Target, the SH2 domain of mouse signal-transducing adaptor protein 2: WCFLQVSRLEAQLLLERYPECGNLLLRPGGDGKDSVSVTTRQILNGSPVVKHYKVKRAGSKYVIDVEDPFSCPSLEAVVNYFVTHTKRALVPFLLDE
Starting binder, a nanobody: QVQLQESGGGLEQPGGSLRLSCATSGVAVSAAISGWYRQAPGKQRELVATFYDEDTVAYADFVEGRFTISRDNAKNTVYLQMNGLRPEDTAVYYCHAFNPRRGRRRLRKYWGQGTQVTVSS

Modelled complex:
Amino acid sequence: WCFLQVSRLEAQLLLERYPECGNLLLRPGGDGKDSVSVTTRQILNGSPVVKHYKVKRAGSKYVIDVEDPFSCPSLEAVVNYFVTHTKRALVPFLLDE
Amino acid sequence: QVQLQESGGGLEQPGGSLRLSCATSGVAVSAAISGWYRQAPGKQRELVATFYDEDTVAYADFVEGRFTISRDNAKNTVYLQMNGLRPEDTAVYYCHAFNPRRGRRRLRKYWGQGTQVTVSS
């Protein structure tokens, strides 16, 4: 799945440089804790935009920090949230190991 | 096969300089996002500097103008010139590259073995 050990900057560069590989990834947050961020490359008003979303921990759950916060039981569910709520316009970034 | 081999690490005094090299085979450094990460003991690996495309580079904020990434496309080698070294720069420095096979809709991440940089306090 699409949790990548990349910085915020590297995530943006990957999605801009390799758009054919996907447009959605999860990564460590930048605060040095067990935080998680979501980085996407979306087409908004006809223009590509890289967006970063924080995922907050609330007990055993993950809360996506958006205008209408959404609670998820797992990181996999966070990915599914972005895929389904964009009508599959967001596709996980494919990285072979 | 993509292979990355770092060299040039060592022990330096604060304010000193080192030049790291990453000899690369199996992928053209001109065609890939490639560059340097570092990892200090007990910390996560963090981006130091990377090429974004042919003419564009990006640096982490902590670099503060002290490091310069460069490359020699003919030797397929990426360099990191490190000046103004500080004790907090002590870490293992890793070369990395992503495989630029765009037509396959897949990317692969490669790392070198790392080279130790130690800056005395």

Residues are numbered sequentially along each chain as shown, not by an antibody scheme. Every structure and every outcome below comes from a structure prediction model; nobody has measured binding in an assay.

The site on the target combines a helical face (L9, E10, L13, L14, E16, R17, E20) with a neighbouring strand (L94, L95, D96) and the loop residues Y18 and F93. It is greasy in places and rich in acids. In the starting model, the binder's CDR1 reaches R17 and Y18, largely through A31 and I33. In CDR2, Y52 covers L13 and E16. CDR3, crowded with arginines, brings F98, R106, L107 and R108 to Y18, the strand and D96. Each mutant below is compared with the working design, the best one so far.

## Mutant 1: T50M

T50 sits in CDR2 and only grazes target L13. The mutation swaps a small polar side chain for a long, greasy one. In silico, the T50M variant's affinity is on par with the working design, which stays as it is. M50 now rests against L13, a natural partner for an oily side chain. The extra contact seems to add little, perhaps because I33 and Y52 already cover that leucine.

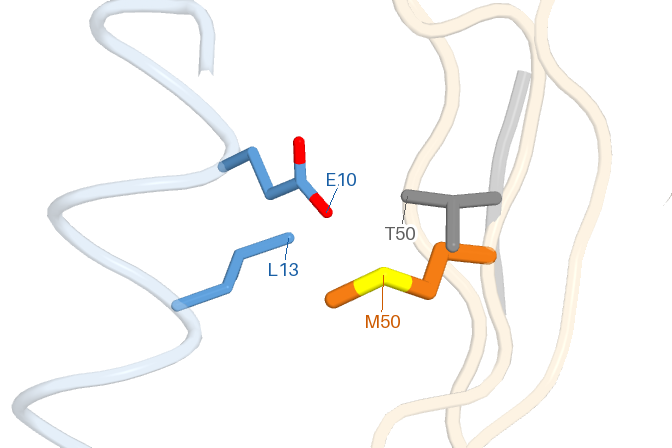
Close-up of T50M, with the old side chain in gray, the new one in orange and target residues E10 and L13 in blue. Dashes in these pictures mark polar contacts in a single prediction; the text counts only contacts that most of the models share.

## Mutant 2: F98H

F98, in CDR3, lies against target E10, L14, Y18 and L95. Histidine keeps an aromatic ring but is smaller and more polar. The verdict on F98H is unchanged predicted binding, and the working design stands. H98 still touches L14 and Y18, and its backbone gains a hydrogen bond to Y18, while the contacts with E10 and L95 disappear. Gains and losses plausibly cancel.

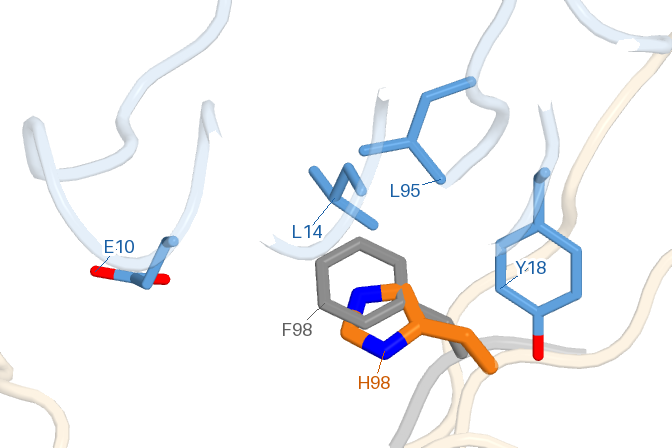
Close-up of F98H, with target residues E10, L14, Y18 and L95.

## Mutant 3: Y52M

Y52 in CDR2 packs against target L13 and E16, hydrogen-bonds to E16 with its side chain, and bonds to R17 through its backbone. Methionine is greasy but has no ring and no hydroxyl. Regarding the target, the Y52M variant is predicted to be a worse binder than the working design, so Y52 stays. The model gives no placement firm enough to read new contacts from. One possible reason is that methionine's flexible chain settles less well than a rigid ring.

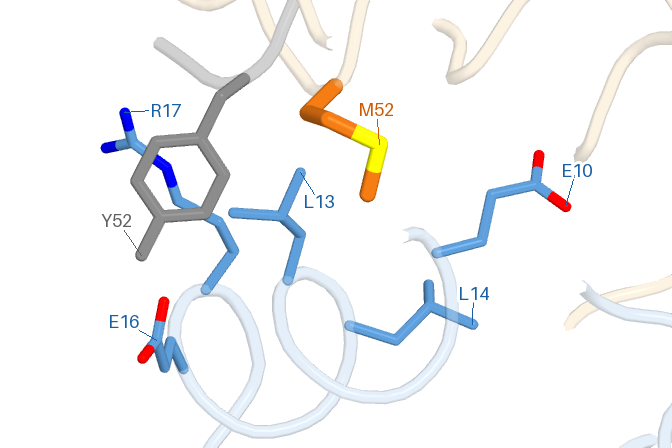
Close-up of Y52M, with target residues E10, L13, L14, E16 and R17.

## Mutant 4: R108Q

R108, in CDR3, lies along target D96. Glutamine is shorter and polar, and carries no charge. In silico, the R108Q variant's affinity declines relative to the working design, and the mutation is dropped. The model cannot place this complex with confidence, so the contacts do not explain the decline.

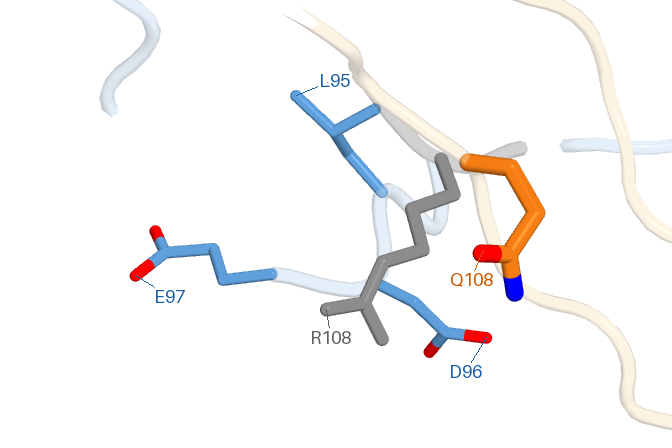
Close-up of R108Q, the variant laid onto the earlier design's pose, with target residues L95, D96 and E97.

## Mutant 5: R108M

The same arginine, still resting on target D96, now becomes methionine: long like arginine, but greasy and neutral. The verdict on R108M is unchanged predicted binding; the working design keeps R108. M108 still lies against D96. A positive charge therefore seems not to be essential here, and a long side chain that keeps this contact may be enough.

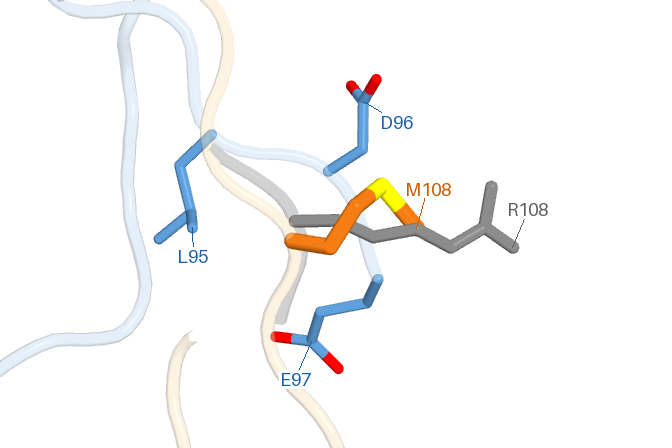
Close-up of R108M, with target residues L95, D96 and E97.

## Mutant 6: R102L/R108L

Two CDR3 arginines become leucine together. R102 has no steady contact with the target, while R108 lies on D96. Regarding the target, the R102L/R108L variant is predicted to be a far worse binder than the working design, which is kept. Neither leucine can be placed reliably. The pair removes two positive charges from a loop facing an acidic site, which may contribute, but the result cannot be assigned to either mutation.

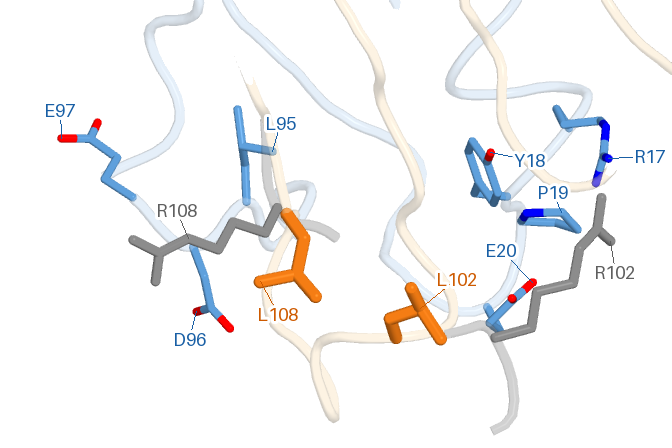
Close-up of R102L/R108L, the variant laid onto the earlier design's pose, with target residues including R17, Y18, E20, L95 and D96.

## Mutant 7: R106L/L107W

These CDR3 neighbours both touch the target. R106 packs on L94 and D96 and forms a salt bridge with D96. L107 nestles against Y18, F93 and L95, while its backbone pairs with that of L94 and D96. In silico, the R106L/L107W variant's affinity falls far below that of the working design, and both mutations are dropped. No trustworthy pose emerges. Leucine cannot form the salt bridge and tryptophan is much bulkier than leucine; either change could be to blame, and the pair does not separate them.

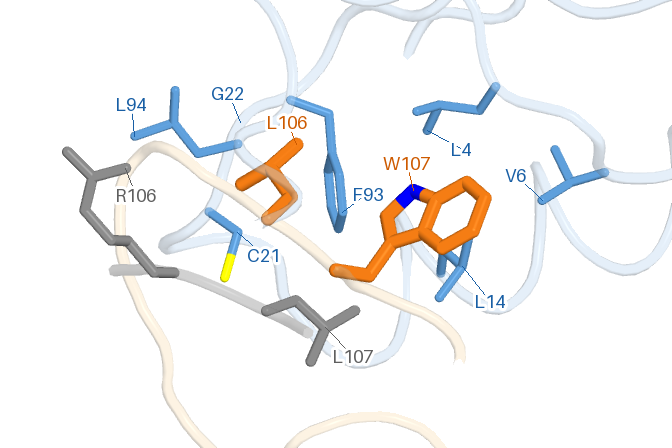
Close-up of R106L/L107W, the variant laid onto the earlier design's pose, with target residues including L14, C21, F93 and L94.

## Mutant 8: I33T

I33, in CDR1, packs on target L13, R17 and Y18, and its backbone hydrogen-bonds to Y18. Threonine is similarly branched but smaller and more polar. The verdict on I33T is unchanged predicted binding, so I33 remains. T33 keeps its contact with Y18 and forms a side-chain hydrogen bond to it, but no longer packs on L13 or R17. The polar contact may make up for the lost greasy ones.

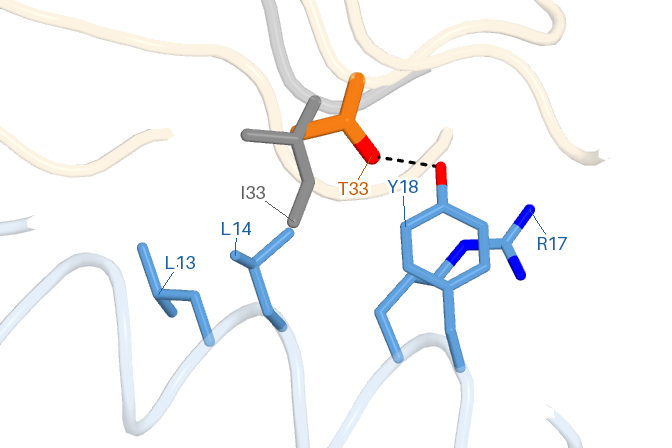
Close-up of I33T, with target residues L13, L14, R17 and Y18.

## Mutant 9: K109R

K109, near the end of CDR3, only brushes target Q5, V6, E10, L95 and D96. Arginine keeps the positive charge but spreads it over a larger, flat group. Regarding the target, the K109R variant is predicted to be a better binder than the working design, and R109 is carried forward. Its side chain now forms salt bridges with E10 and E97 and a hydrogen bond to the backbone of Q5, while its own backbone pairs with D96. Arginine's broader group, able to bond with several partners at once, likely suits this acidic corner.

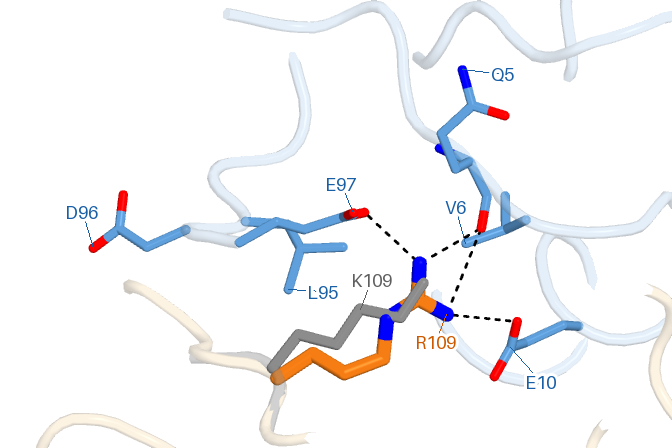
Close-up of K109R, with target residues Q5, V6, E10, L95, D96 and E97.

## Mutant 10: L107V

L107 packs on target Y18, F93 and L95, with backbone pairing to L94 and D96. Valine is also greasy, but shorter. In silico, the L107V variant's affinity improves over the working design, and V107 joins R109 in it. V107 keeps all of those contacts and adds C21. Elsewhere, F98 gains a backbone hydrogen bond to Y18, while R106 loses its packing on D96. The compact side chain may simply fit this greasy spot better.

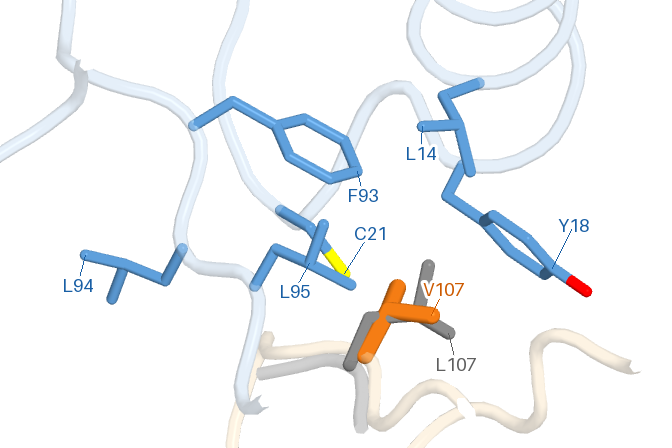
Close-up of L107V, with target residues L14, Y18, C21, F93, L94 and L95.

## Mutant 11: A28D/S34M

Both mutations fall in CDR1, at positions with no steady target contact. A28 gains a negative charge; S34 becomes long and greasy. The verdict on A28D/S34M is improved predicted binding, and both are carried forward. Neither new side chain touches the target. Instead, the backbones of S30, A31 and I33 gain hydrogen bonds, to R17 for S30 and to Y18 for the other two, while Y37, L47 and Y52 each lose a packing contact. The pair may help CDR1 hold a better shape, but the share of each mutation is unknown.

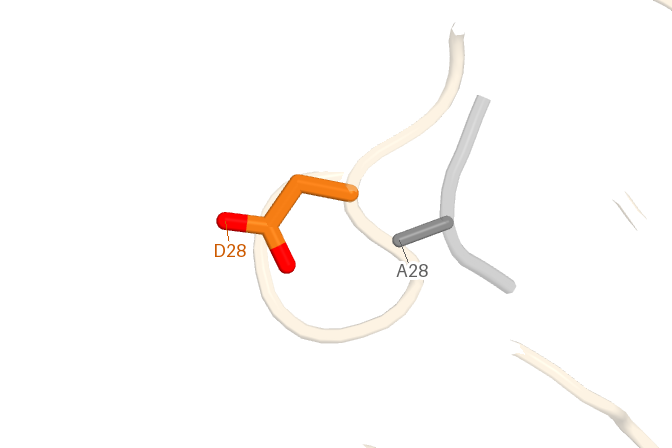
Close-up of A28D, with no target residue close enough to be drawn.

## Mutant 12: A31T

A31, in CDR1, bonds to target R17 and Y18 through its backbone. Threonine adds a small polar side chain. Regarding the target, the A31T variant is predicted to be as good a binder as the working design, which keeps A31. Both backbone hydrogen bonds survive. Since the backbone does the work, the added side chain probably matters little.

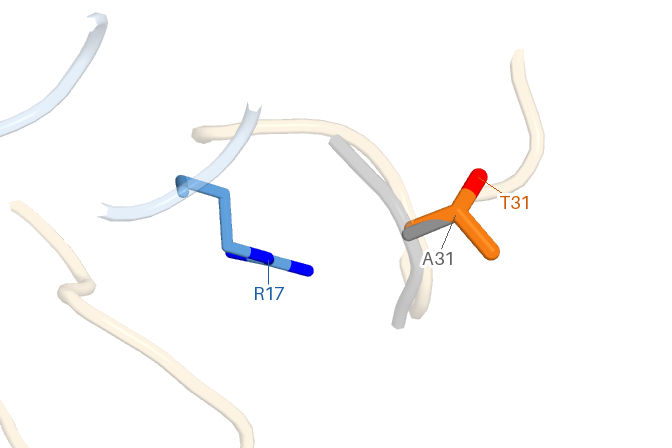
Close-up of A31T, with target residue R17.

## Mutant 13: N99D

N99 lies in CDR3 between F98 and P100, without a steady target contact of its own. Aspartate is nearly the same size but negatively charged. In silico, the N99D variant's affinity drops far below that of the working design, and N99 stays. No confident placement remains to inspect. A plausible reason is charge: a new acid in a loop facing an acidic site is likely unwelcome.

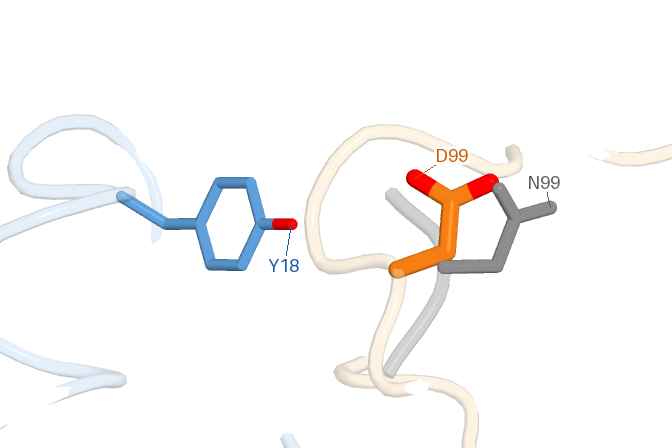
Close-up of N99D, the variant laid onto the earlier design's pose, with target residue Y18.

## Mutant 14: R102S

R102 returns, this time alone. It still has no steady target contact, and serine is small and neutral. The verdict on R102S is strongly reduced predicted binding, so R102 is retained. The model offers no reliable pose, and the contacts do not explain the loss. The arginine may matter indirectly, through its charge or its support of the loop.

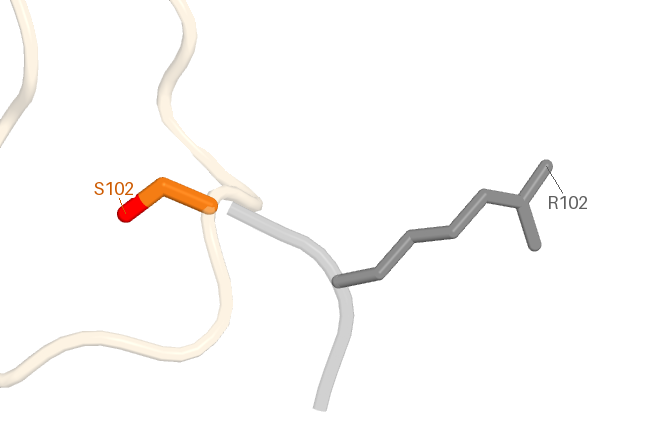
Close-up of R102S, the variant laid onto the earlier design's pose, with no target residue close enough to be drawn.

## Mutant 15: R109K

This mutation puts lysine back at position 109, where R109 holds E10 and E97 in salt bridges, bonds to the backbone of Q5 and pairs with D96 through its own backbone. Regarding the target, the R109K variant is predicted to be a far worse binder than the working design, and R109 stays. The complex loses its confident pose. Lysine has the same charge but a narrower group, so it probably cannot replace arginine's several simultaneous bonds.

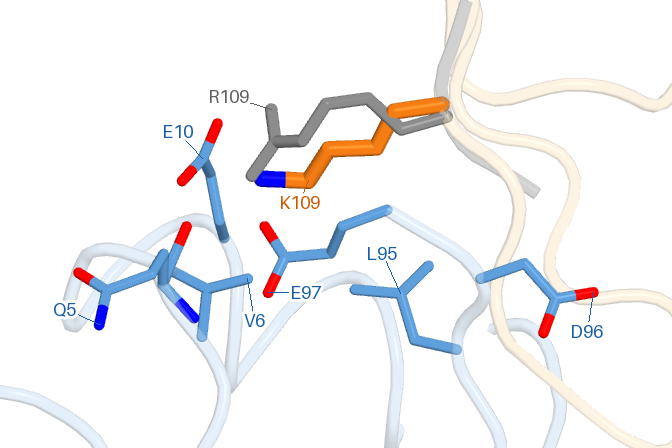
Close-up of R109K, the variant laid onto the earlier design's pose, with target residues Q5, V6, E10, L95, D96 and E97.

## Mutant 16: Y52A

In the current model, Y52 packs on target L9 and L13 and hydrogen-bonds to Q12 and E16. Alanine removes nearly the whole side chain. In silico, the Y52A variant's affinity is far below that of the working design, which keeps Y52. The binder shifts on the target: A52 touches L13 and R17, and L47, T50 and T56 pick up greasy contacts, but S30 and A31 lose their backbone bonds to R17 and Y18. Alanine is probably too small to hold the original pose.

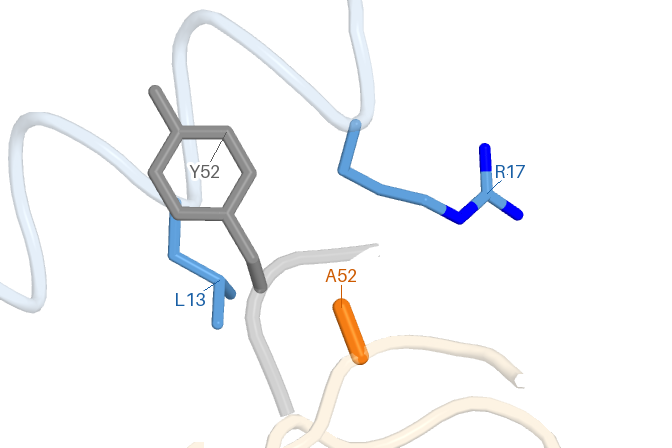
Close-up of Y52A, the old binder laid onto the new pose, with target residues L13 and R17.

## Mutant 17: A31T/N99D

Two mutations already seen singly are now combined: A31T, where the backbone bonds to target R17 and Y18, and N99D, where there is no steady contact. The verdict on A31T/N99D is strongly reduced predicted binding, and neither is adopted. No confident pose survives. The result matches N99D alone, so A31T evidently does not rescue it; the added negative charge remains the likelier problem.

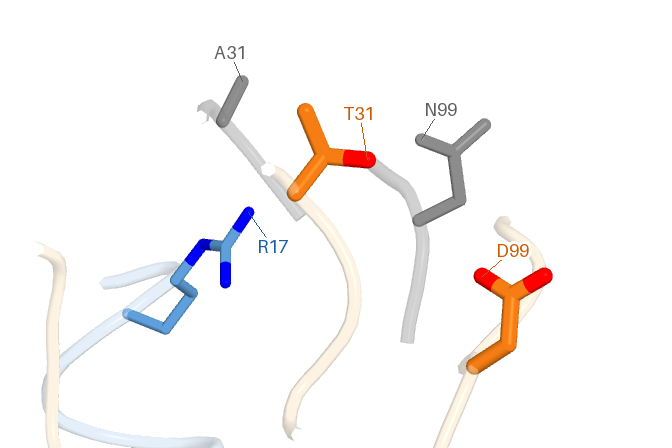
Close-up of A31T/N99D, with target residue R17.

## Mutant 18: R108P

R108 still lies on target D96. Proline is short, uncharged and stiffens the backbone. Regarding the target, the R108P variant is predicted to be a far worse binder than the working design, so R108 stays. P108 hardly reaches D96. Y37 and R106 gain contacts with E10 and D96, but I33 loses L14 and F98 loses E10. Proline's rigidity may disturb the loop, beyond the loss of reach.

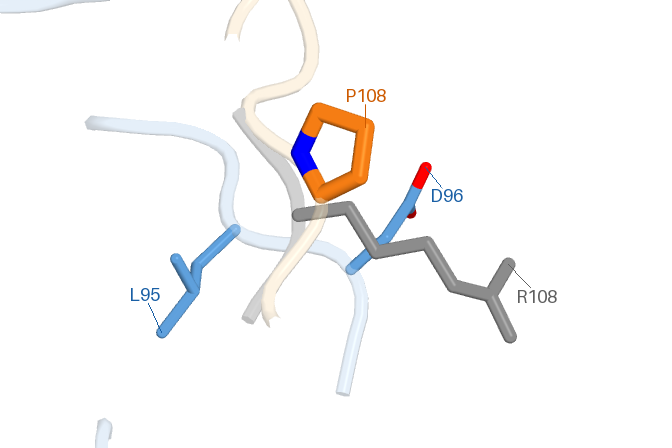
Close-up of R108P, with target residues L95 and D96.

## Mutant 19: Y52V

Y52, packed on target L9 and L13 and bonded to Q12 and E16, becomes valine: greasy, branched and compact. In silico, the Y52V variant's affinity is on par with the working design, which is left unchanged. V52 keeps only the contact with L13. A compact greasy side chain there may suffice, even without tyrosine's hydrogen bonds.

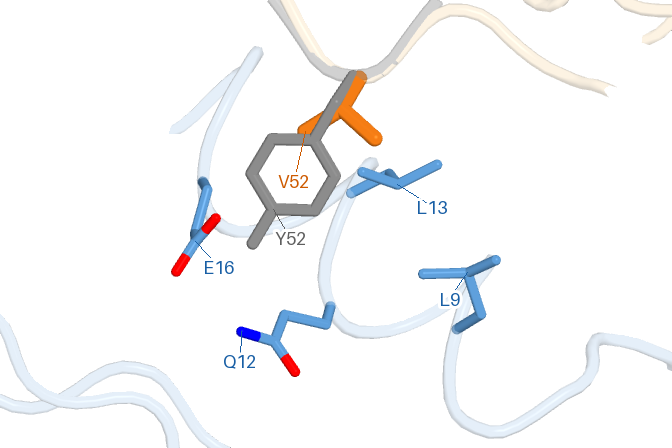
Close-up of Y52V, with target residues L9, Q12, L13 and E16.

## The final design

The best design carries A28D, S34M, L107V and K109R, and is predicted to bind far better than the start: QVQLQESGGGLEQPGGSLRLSCATSGVDVSAAIMGWYRQAPGKQRELVATFYDEDTVAYADFVEGRFTISRDNAKNTVYLQMNGLRPEDTAVYYCHAFNPRRGRRRVRRYWGQGTQVTVSS

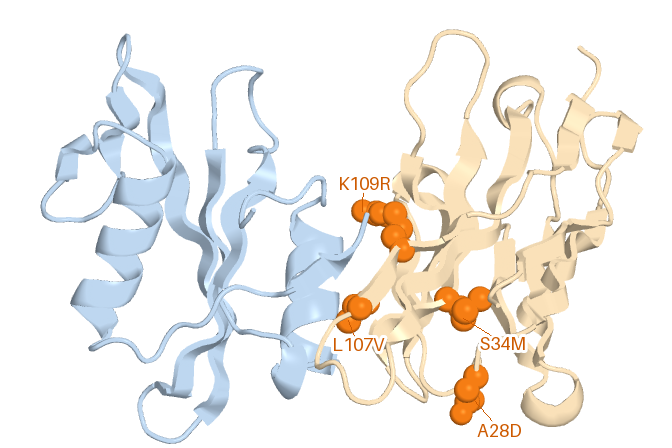
The whole final complex, with the target in pale blue, the binder in pale orange and the side chains that differ from the start as orange spheres.

## What this target wants from a binder

The predictions favor a CDR3 that brings positive charge to the target's acids and a compact greasy residue to its strand. Position 109 gives the clearest lesson: arginine, engaging E10, E97 and Q5, is preferred to lysine in both directions. At 107, valine beats leucine against Y18, C21, F93 and L95. R106 pairs with D96 and looks worth keeping, though it was changed only alongside L107.

Position 108 accepts arginine or methionine against D96; glutamine and proline are disfavored, and leucine was tried only with R102L. R102 is best kept despite having no steady contact, and a negative charge at 99 is best avoided.

In CDR2, position 52 favors tyrosine or valine over L13, while methionine and alanine fare worse. CDR1 mainly offers its backbone to R17 and Y18, so 31 tolerates threonine, as does 33. Position 98 accepts phenylalanine or histidine, and 50 accepts threonine or methionine. D28 and M34 help as a pair, with their separate shares unresolved. The tolerant positions were each tested against one version of the design, so that tolerance may not carry over to another.